# Design review: a nanobody against a Streptomyces PKD domain-containing protein

The target is a PKD domain-containing protein from Streptomyces, and the binder is a nanobody. Residues are numbered sequentially along each chain shown.

Target sequence: TVRAGRPPAGEEPTASFTVFCMQDVCDFDARRSSDPDGDIASYAWDFGDGTGGSGATVSHRYPAAQQNYTVRLTVTDTAGHTGTATRTLQCWNLGTSAFCFPR

Starting binder: EVQLVESGGGVVQPGGSLRLSCVASRITRPPFLMAWYRQTPGNQRDWLATISLSSYTDYADSVKGRFTVSRDNAKNTVYLQMNSLRPEDTALYYCRDVRNNYWGQGTLVTVSS

The predicted pose of the binder on its target:
């Protein structure tokens, strides 16, 4: 059997995302993420509130709470290499809902 | 549309203090969330502090203990008290109506050594 060598370290995928929030619902778009070796195989989200998601685009509603959340995107390429990106959201409690914005 | 005007910038020596003001006009009620940012040439605006209508506050770690945000809702004015200023605090300072995403034009703070 022939085994291909591992790619150099500089061939890891680059995670990148944008965020837009309408009050307590935030839309995340990771489609700017890239990989020098091929397509990205998966997108994993940690929303910072104990919940997660998957996919190149996701929507998430945050609790009615006064809290900052660190959102983390992890992308994995078809070779199993990963890249990460983060962004902090500030959420301010309006009573029955939150108002969130990326800082 | 909301109009935000910052003032109070100037030149100050390291260790000095300045108080910035941000007056909101063309409004019917005080803005719900106001924030201060600063910007150096070639860089993105850095968040410094946020204040709610009820005067709850949050601060960036880089300014905690040195900067204080406050507001006077009767005057539609938000303040940034800056103490123990350092040369790295030199920047153009902006206020922002966060909920409506309006920005002032900025006031320049220079901390000269």

The structures and the binding changes described here were all computed with a structure prediction model; nothing was measured in the lab.

## Trial 1: F32→S + R96→M + R99→L

Set against the starting design, this trio of mutations was predicted to bind more weakly, so the baseline stayed as it was. In the binder, F32 (CDR1) had packed against target L94 and R99 (CDR3) against target F99, while R96 (CDR3) only grazed target F101. The model found no dependable placement for the variant. Serine is small and polar, so F32→S probably gave up nonpolar contact at L94, but the three changes cannot be separated.

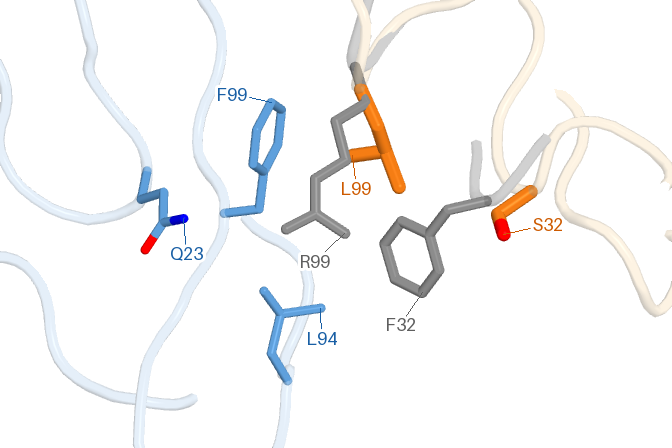
The close-up shows F32→S and R99→L near target residues Q23, L94 and F99, with the old side chain in gray, the new one in orange and the target in blue. Only one of the repeated predictions is pictured each time, with dashes for its possible hydrogen bonds; some don't hold up in repeat predictions, and the text doesn't count them.

## Trial 2: D58→M

This single CDR2 mutation brought a predicted gain and became the new baseline. D58 had made a hydrogen bond to target N68. M58 gave that up and packed instead against target Q66, Q67, Q90 and W92. A likely reason is that methionine's long, flexible, nonpolar side chain can cover more of this surface than a short, charged aspartate.

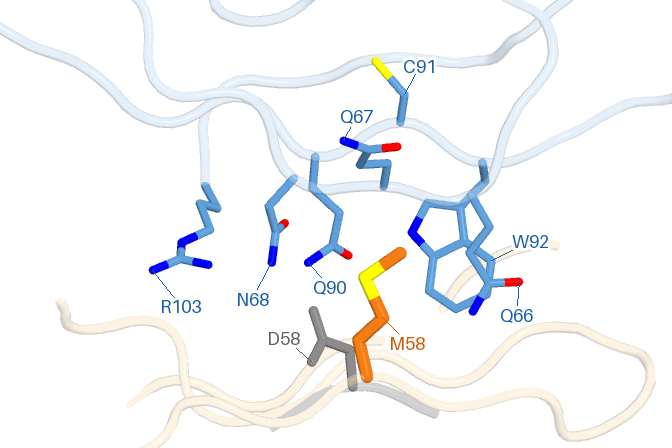
The close-up shows D58→M with target residues Q66, Q67, N68, Q90, C91, W92 and R103.

## Trial 3: T50→S + S52→T + Y56→W

The calculation strongly disfavored this CDR2 combination, and the M58 baseline was kept. Binder T50 had hydrogen-bonded to target Q90 and packed on target W92, which S52 also contacted; Y56 lightly touched Q66 and W92. None of these contacts could be read reliably in the variant. Serine keeps threonine's hydroxyl but lacks its methyl group, which may have cost contact with W92. The larger residues at 52 and 56 could equally be to blame.

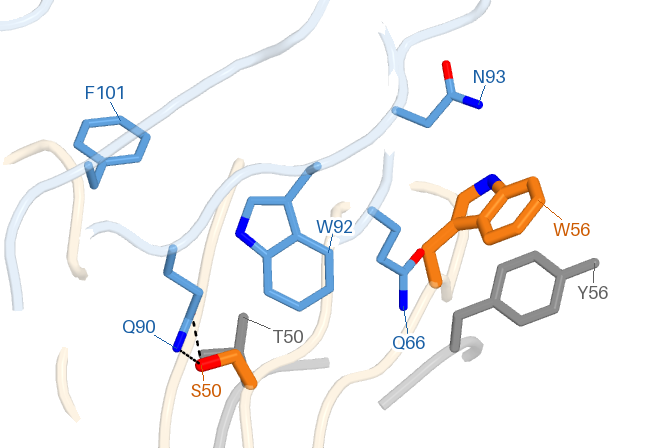
The close-up shows T50→S and Y56→W with target residues Q66, Q90, W92, N93 and F101.

## Trial 4: T50→S + T57→N + R96→I

Again there was a large predicted loss, and the baseline did not change. T50 supplied the same hydrogen bond to target Q90 and packing on W92. T57, also in CDR2, made slight contact with target Q66 and W92, and R96 in CDR3 did so with F101 and P102. The variant had no trustworthy pose. Losing threonine's methyl at position 50 may have contributed, though R96→I also removed a positive charge, and the trial does not divide the blame.

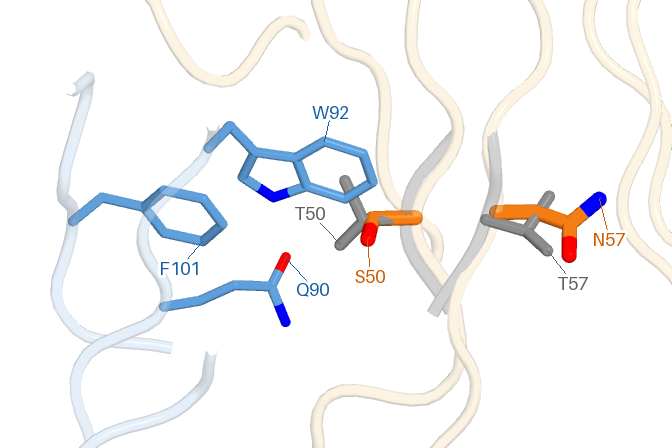
The close-up shows T50→S and T57→N laid onto the earlier design's pose, with target residues Q90, W92 and F101.

## Trial 5: R99→L

Tested alone on the M58 baseline, this CDR3 mutation was predicted to weaken binding and was not carried forward. R99 packed on target F99, and so did L99. The listed contact therefore survived the change, and the contacts do not explain the loss.

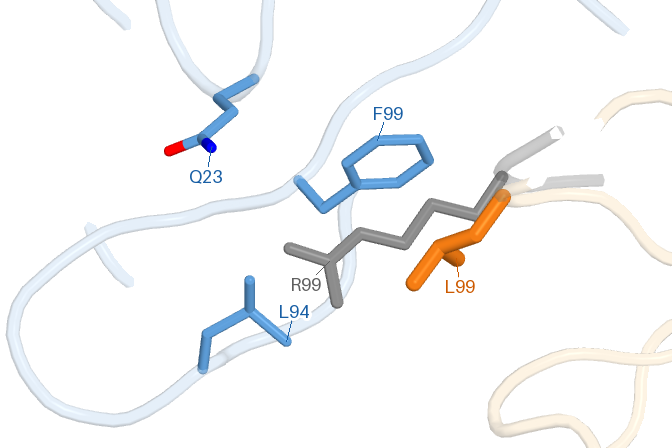
The close-up shows R99→L with target residues Q23, L94 and F99.

## Trial 6: M58→N

The predicted effect was strongly negative, and M58 remained in the baseline. Here the mutation stood alone, so the loss belongs to position 58. Methionine had packed on target Q66, Q67, Q90 and W92; with asparagine, the model no longer gave a pose that could be relied on. Asparagine is shorter and polar, and probably could not replace methionine's nonpolar coverage.

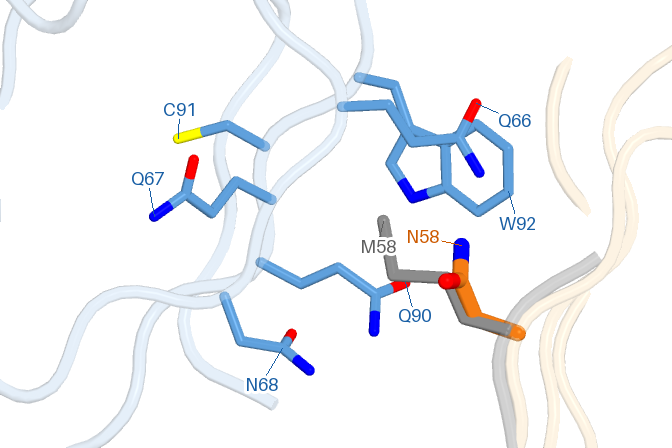
The close-up shows M58→N laid onto the earlier design's pose, with target residues Q66, Q67, N68, Q90, C91 and W92.

## Trial 7: F32→I + Y56→R + M58→F

Much weaker binding was predicted for this combination, so the baseline held. It altered F32's packing on target L94, Y56's light touch on Q66 and W92, and M58's broad contact with Q66, Q67, Q90 and W92. No replacement contact could be assigned with confidence. Phenylalanine is nonpolar like methionine but more rigid, which may suit position 58 less well; the other two mutations leave that open.

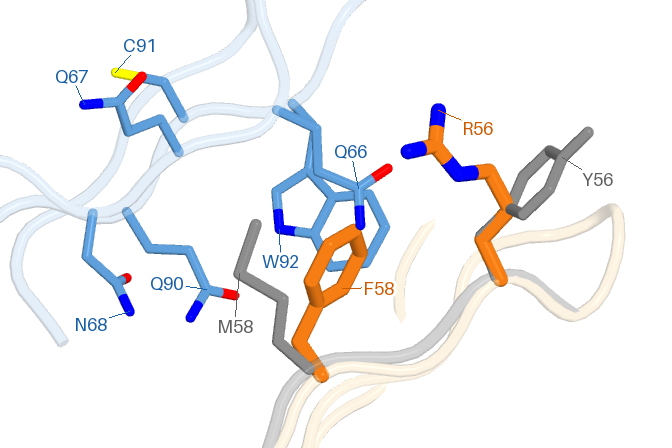
The close-up shows Y56→R and M58→F laid onto the earlier design's pose, with target residues Q66, Q67, N68, Q90, C91 and W92.

## Trial 8: F32→L + Y56→F + R99→Y

This set was also heavily disfavored by the calculation, leaving the baseline in place. F32 had packed on target L94 and R99 on target F99, with Y56 at the edge of Q66 and W92. The variant's placement was too uncertain to show what replaced them. All three new residues can make nonpolar contact, so hydrophobicity alone was evidently not enough, and the contacts do not identify the cause.

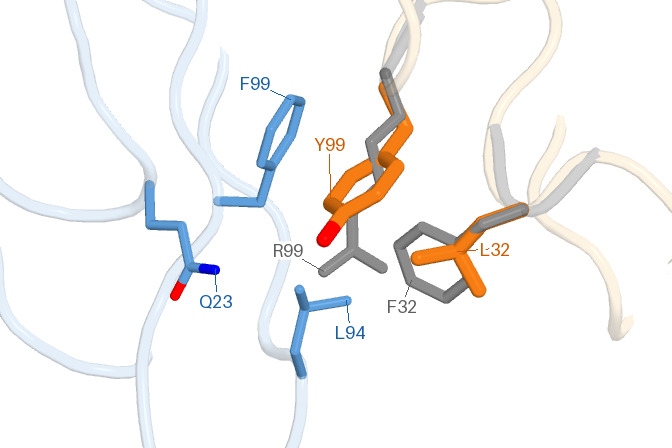
The close-up shows F32→L and R99→Y with target residues Q23, L94 and F99.

## Trial 9: S52→A + Y56→Q + R99→L

Together these mutations were predicted to bind more tightly, and all three entered the baseline. A52 still packed on target W92, Q56 still made only slight contact with Q66 and W92, and L99 still packed on F99. M58 added contact with target N68. Because R99→L alone had been disfavored, the gain depended on at least one of its companions. Removing serine's hydroxyl beside W92 may have helped, but A52 and Q56 were not tested apart.

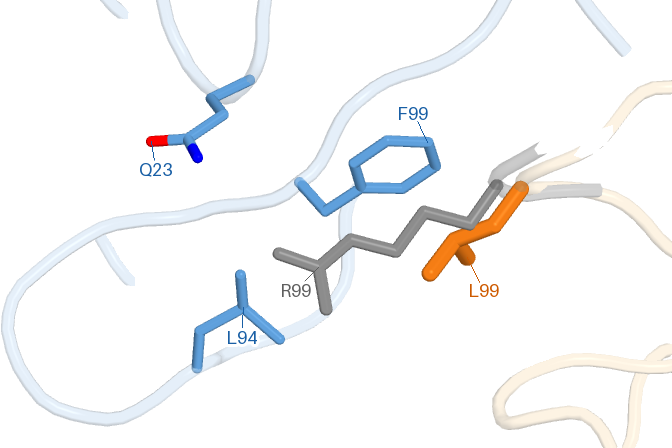
The close-up shows R99→L with target residues Q23, L94 and F99.

## Trial 10: A52→V + M58→F + L99→S

A large predicted loss followed, and the baseline was retained. The mutations changed A52's packing on target W92, M58's contacts with Q66, Q67, N68, Q90 and W92, and L99's packing on F99. The model could not place the variant reliably. Serine is small and polar, so it probably offered less nonpolar contact to F99, although the changes at 52 and 58 may have mattered as much.

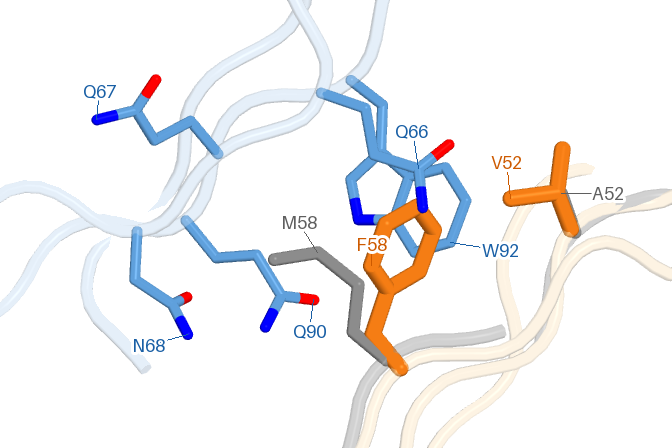
The close-up shows A52→V and M58→F laid onto the earlier design's pose, with target residues Q66, Q67, N68, Q90 and W92.

## Trial 11: T50→E + A52→D + T57→V

The calculation came out far against this CDR2 trio, which was not adopted. T50 had hydrogen-bonded to target Q90 and packed on W92, A52 had packed on W92, and T57 had hydrogen-bonded to Q66 through its backbone. No contact in the variant was dependable. The two new acidic side chains probably fitted poorly beside nonpolar W92, though their separate effects are unknown.

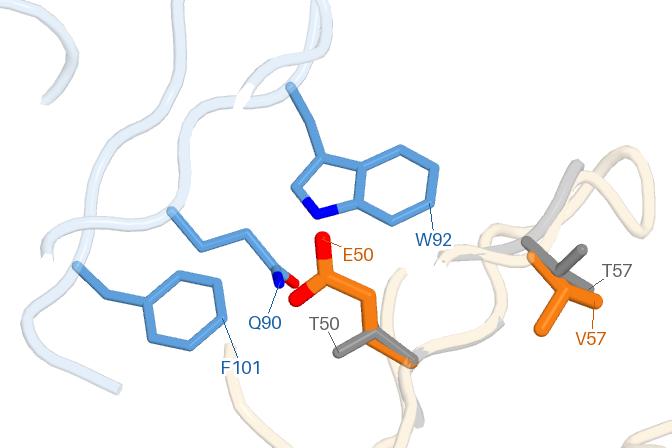
The close-up shows T50→E and T57→V laid onto the earlier design's pose, with target residues Q90, W92 and F101.

## Trial 12: L33→I + M58→F + L99→R

Binding was predicted to be much weaker, and the baseline stood. L33 in CDR1 had packed on target W92 and F99, M58 had covered the Q66 to W92 region, and L99 had packed on F99. The variant's pose was unreliable. Isoleucine is as nonpolar as leucine but branched differently, so shape may matter at position 33; the accompanying mutations prevent a firm conclusion.

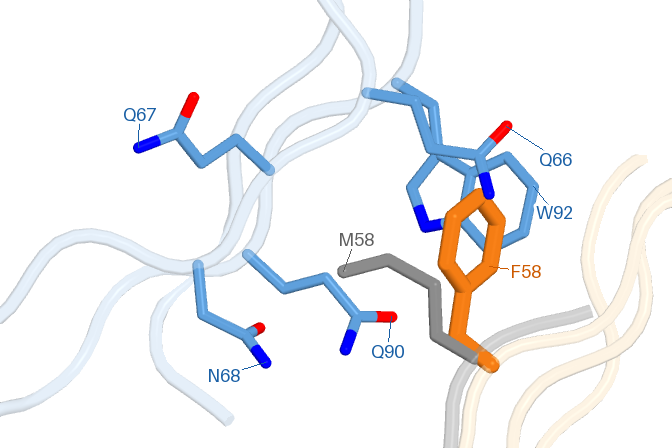
The close-up shows M58→F laid onto the earlier design's pose, with target residues Q66, Q67, N68, Q90 and W92.

## Trial 13: F32→Y + L33→Q + A52→E

This more polar set carried a large predicted penalty and was left out of the baseline. F32 had packed on target L94, L33 on W92 and F99, and A52 on W92. None of the replacements had a settled position. Polar glutamine and charged glutamate were probably poor substitutes for nonpolar side chains here, but the trial cannot rank their costs.

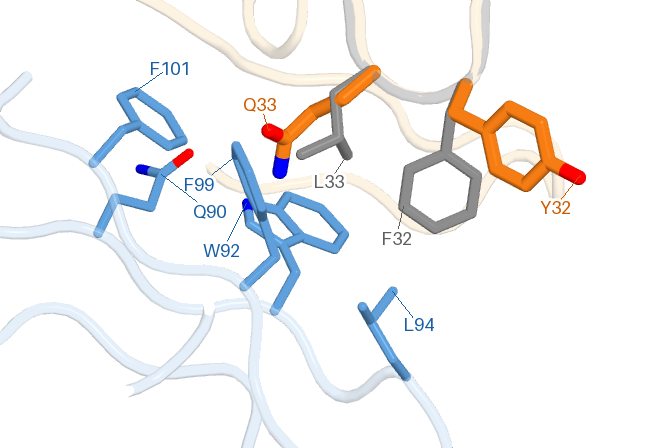
The close-up shows F32→Y and L33→Q laid onto the earlier design's pose, with target residues Q90, W92, L94, F99 and F101.

## Trial 14: R96→N

By itself, this CDR3 mutation was strongly disfavored, so R96 stayed in the baseline. Arginine had only brushed target F101 and P102, and the asparagine variant had no reliable pose. Such slight contacts do not account for so large an effect. Loss of arginine's length and positive charge is a possible reason.

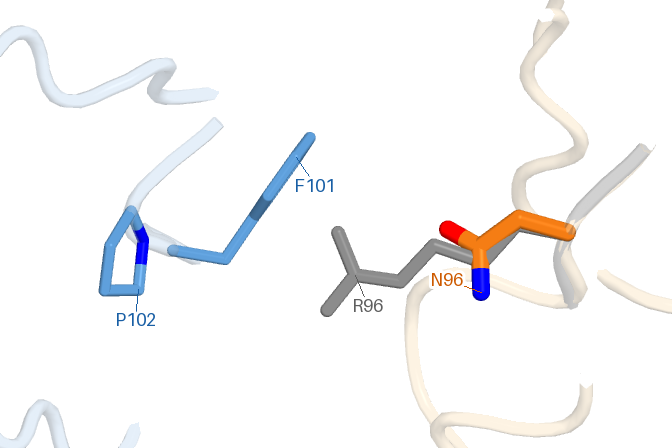
The close-up shows R96→N laid onto the earlier design's pose, with target residues F101 and P102.

## Trial 15: F32→M + S54→N + N100→G

The predicted effect was positive, and this trio became the new baseline. M32 kept the packing on target L94. Positions 54 (CDR2) and 100 (CDR3) had no steady target contact before or after. Elsewhere, L33 gained packing on L94 and F101 but lost F99, while M58 lost N68. Methionine's flexible, nonpolar side chain plausibly suits L94, but the gain cannot be assigned to one mutation.

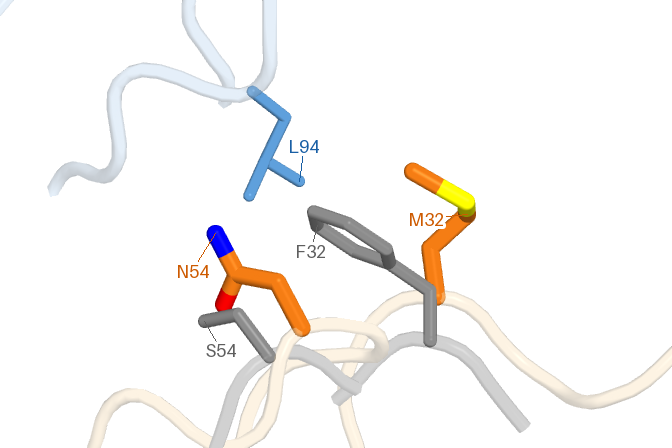
The close-up shows F32→M and S54→N with target residue L94.

## Trial 16: L33→I + V98→K + L99→F

A large loss was predicted, and the baseline was unchanged. L33 had packed on target W92, L94 and F101, V98 (CDR3) on F101, and L99 on F99. The model gave no firm placement for their replacements. Lysine's positive charge was probably a poor match for the nonpolar contact at F101, though the other two changes may share responsibility.

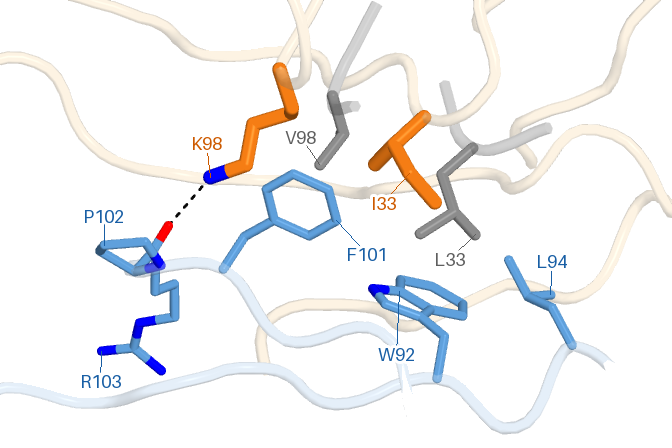
The close-up shows L33→I and V98→K with target residues W92, L94, F101, P102 and R103.

## Trial 17: V98→L

This conservative CDR3 mutation was predicted to make essentially no difference, and V98 was kept. Both residues packed on target F101. L33 regained F99 but lost F101, and M32 lost its contact with L94. Valine and leucine are both nonpolar, which probably explains why either was tolerated.

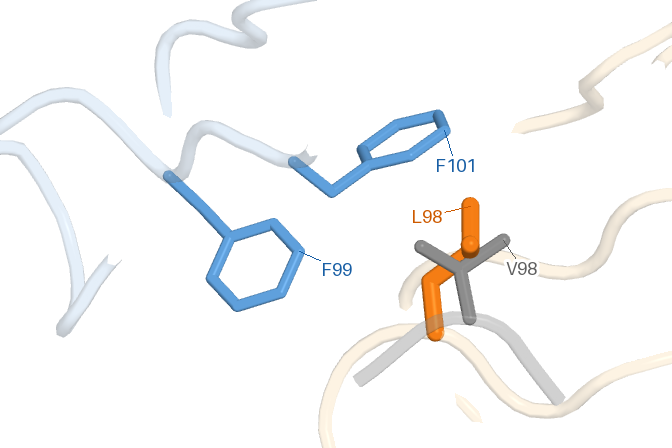
The close-up shows V98→L with target residues F99 and F101.

## The final design

The best design was the baseline set in trial 15. It differs from the start by F32→M, S52→A, S54→N, Y56→Q, D58→M, R99→L and N100→G. It was predicted to bind far more tightly than the starting design, with moderate confidence in the modelled interface.

Final binder: EVQLVESGGGVVQPGGSLRLSCVASRITRPPMLMAWYRQTPGNQRDWLATIALNSQTMYADSVKGRFTVSRDNAKNTVYLQMNSLRPEDTALYYCRDVLGNYWGQGTLVTVSS

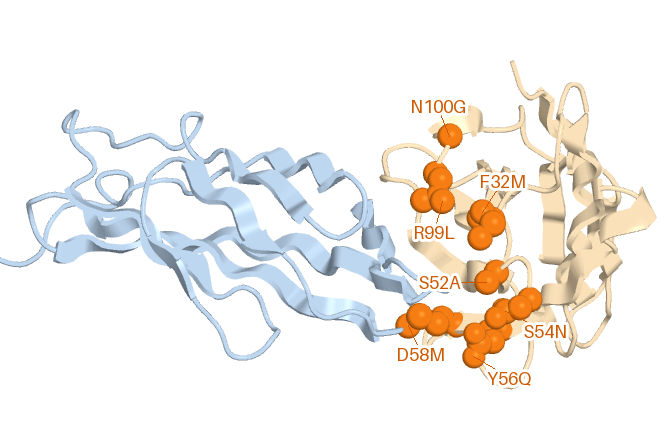
The whole final complex is shown with the target in pale blue, the binder in pale orange and the side chains that differ from the start as orange spheres.

## What this target wants from a binder

The predictions favor a largely nonpolar binder surface against target W92, L94, F99 and F101, with selected polar contacts at Q66 and Q90.

Position 58 gives the clearest lesson: a long, flexible, nonpolar methionine was favored over aspartate and asparagine in single-mutation tests. Phenylalanine appeared there only in losing combinations. Position 96 favors arginine over asparagine, though its slight contacts do not explain why.

At position 50, threonine combines a hydrogen bond to Q90 with packing on W92; serine and glutamate appeared only in losing sets. At 52, a small residue is the safer choice, with alanine in the best design, while valine, threonine and the acidic residues all came with losses. Keep T57, whose backbone bonds to Q66, since its replacements also fared badly in company.

In CDR1, leucine at 33 and methionine at 32 are the present choices, with the alternatives at 33 tested only in combinations. In CDR3, position 98 accepts valine or leucine against F101, whereas lysine is a doubtful choice. Leucine at 99 packs on F99, but its value depends on context: it was disfavored alone and favored alongside A52 and Q56.

Framework W47 packs on Q90 and R103 but was never varied. The separate contributions of Q56, N54 and G100 also remain unresolved. What the predictions advise avoiding is acidic side chains beside W92, and the loss of nonpolar coverage at position 58.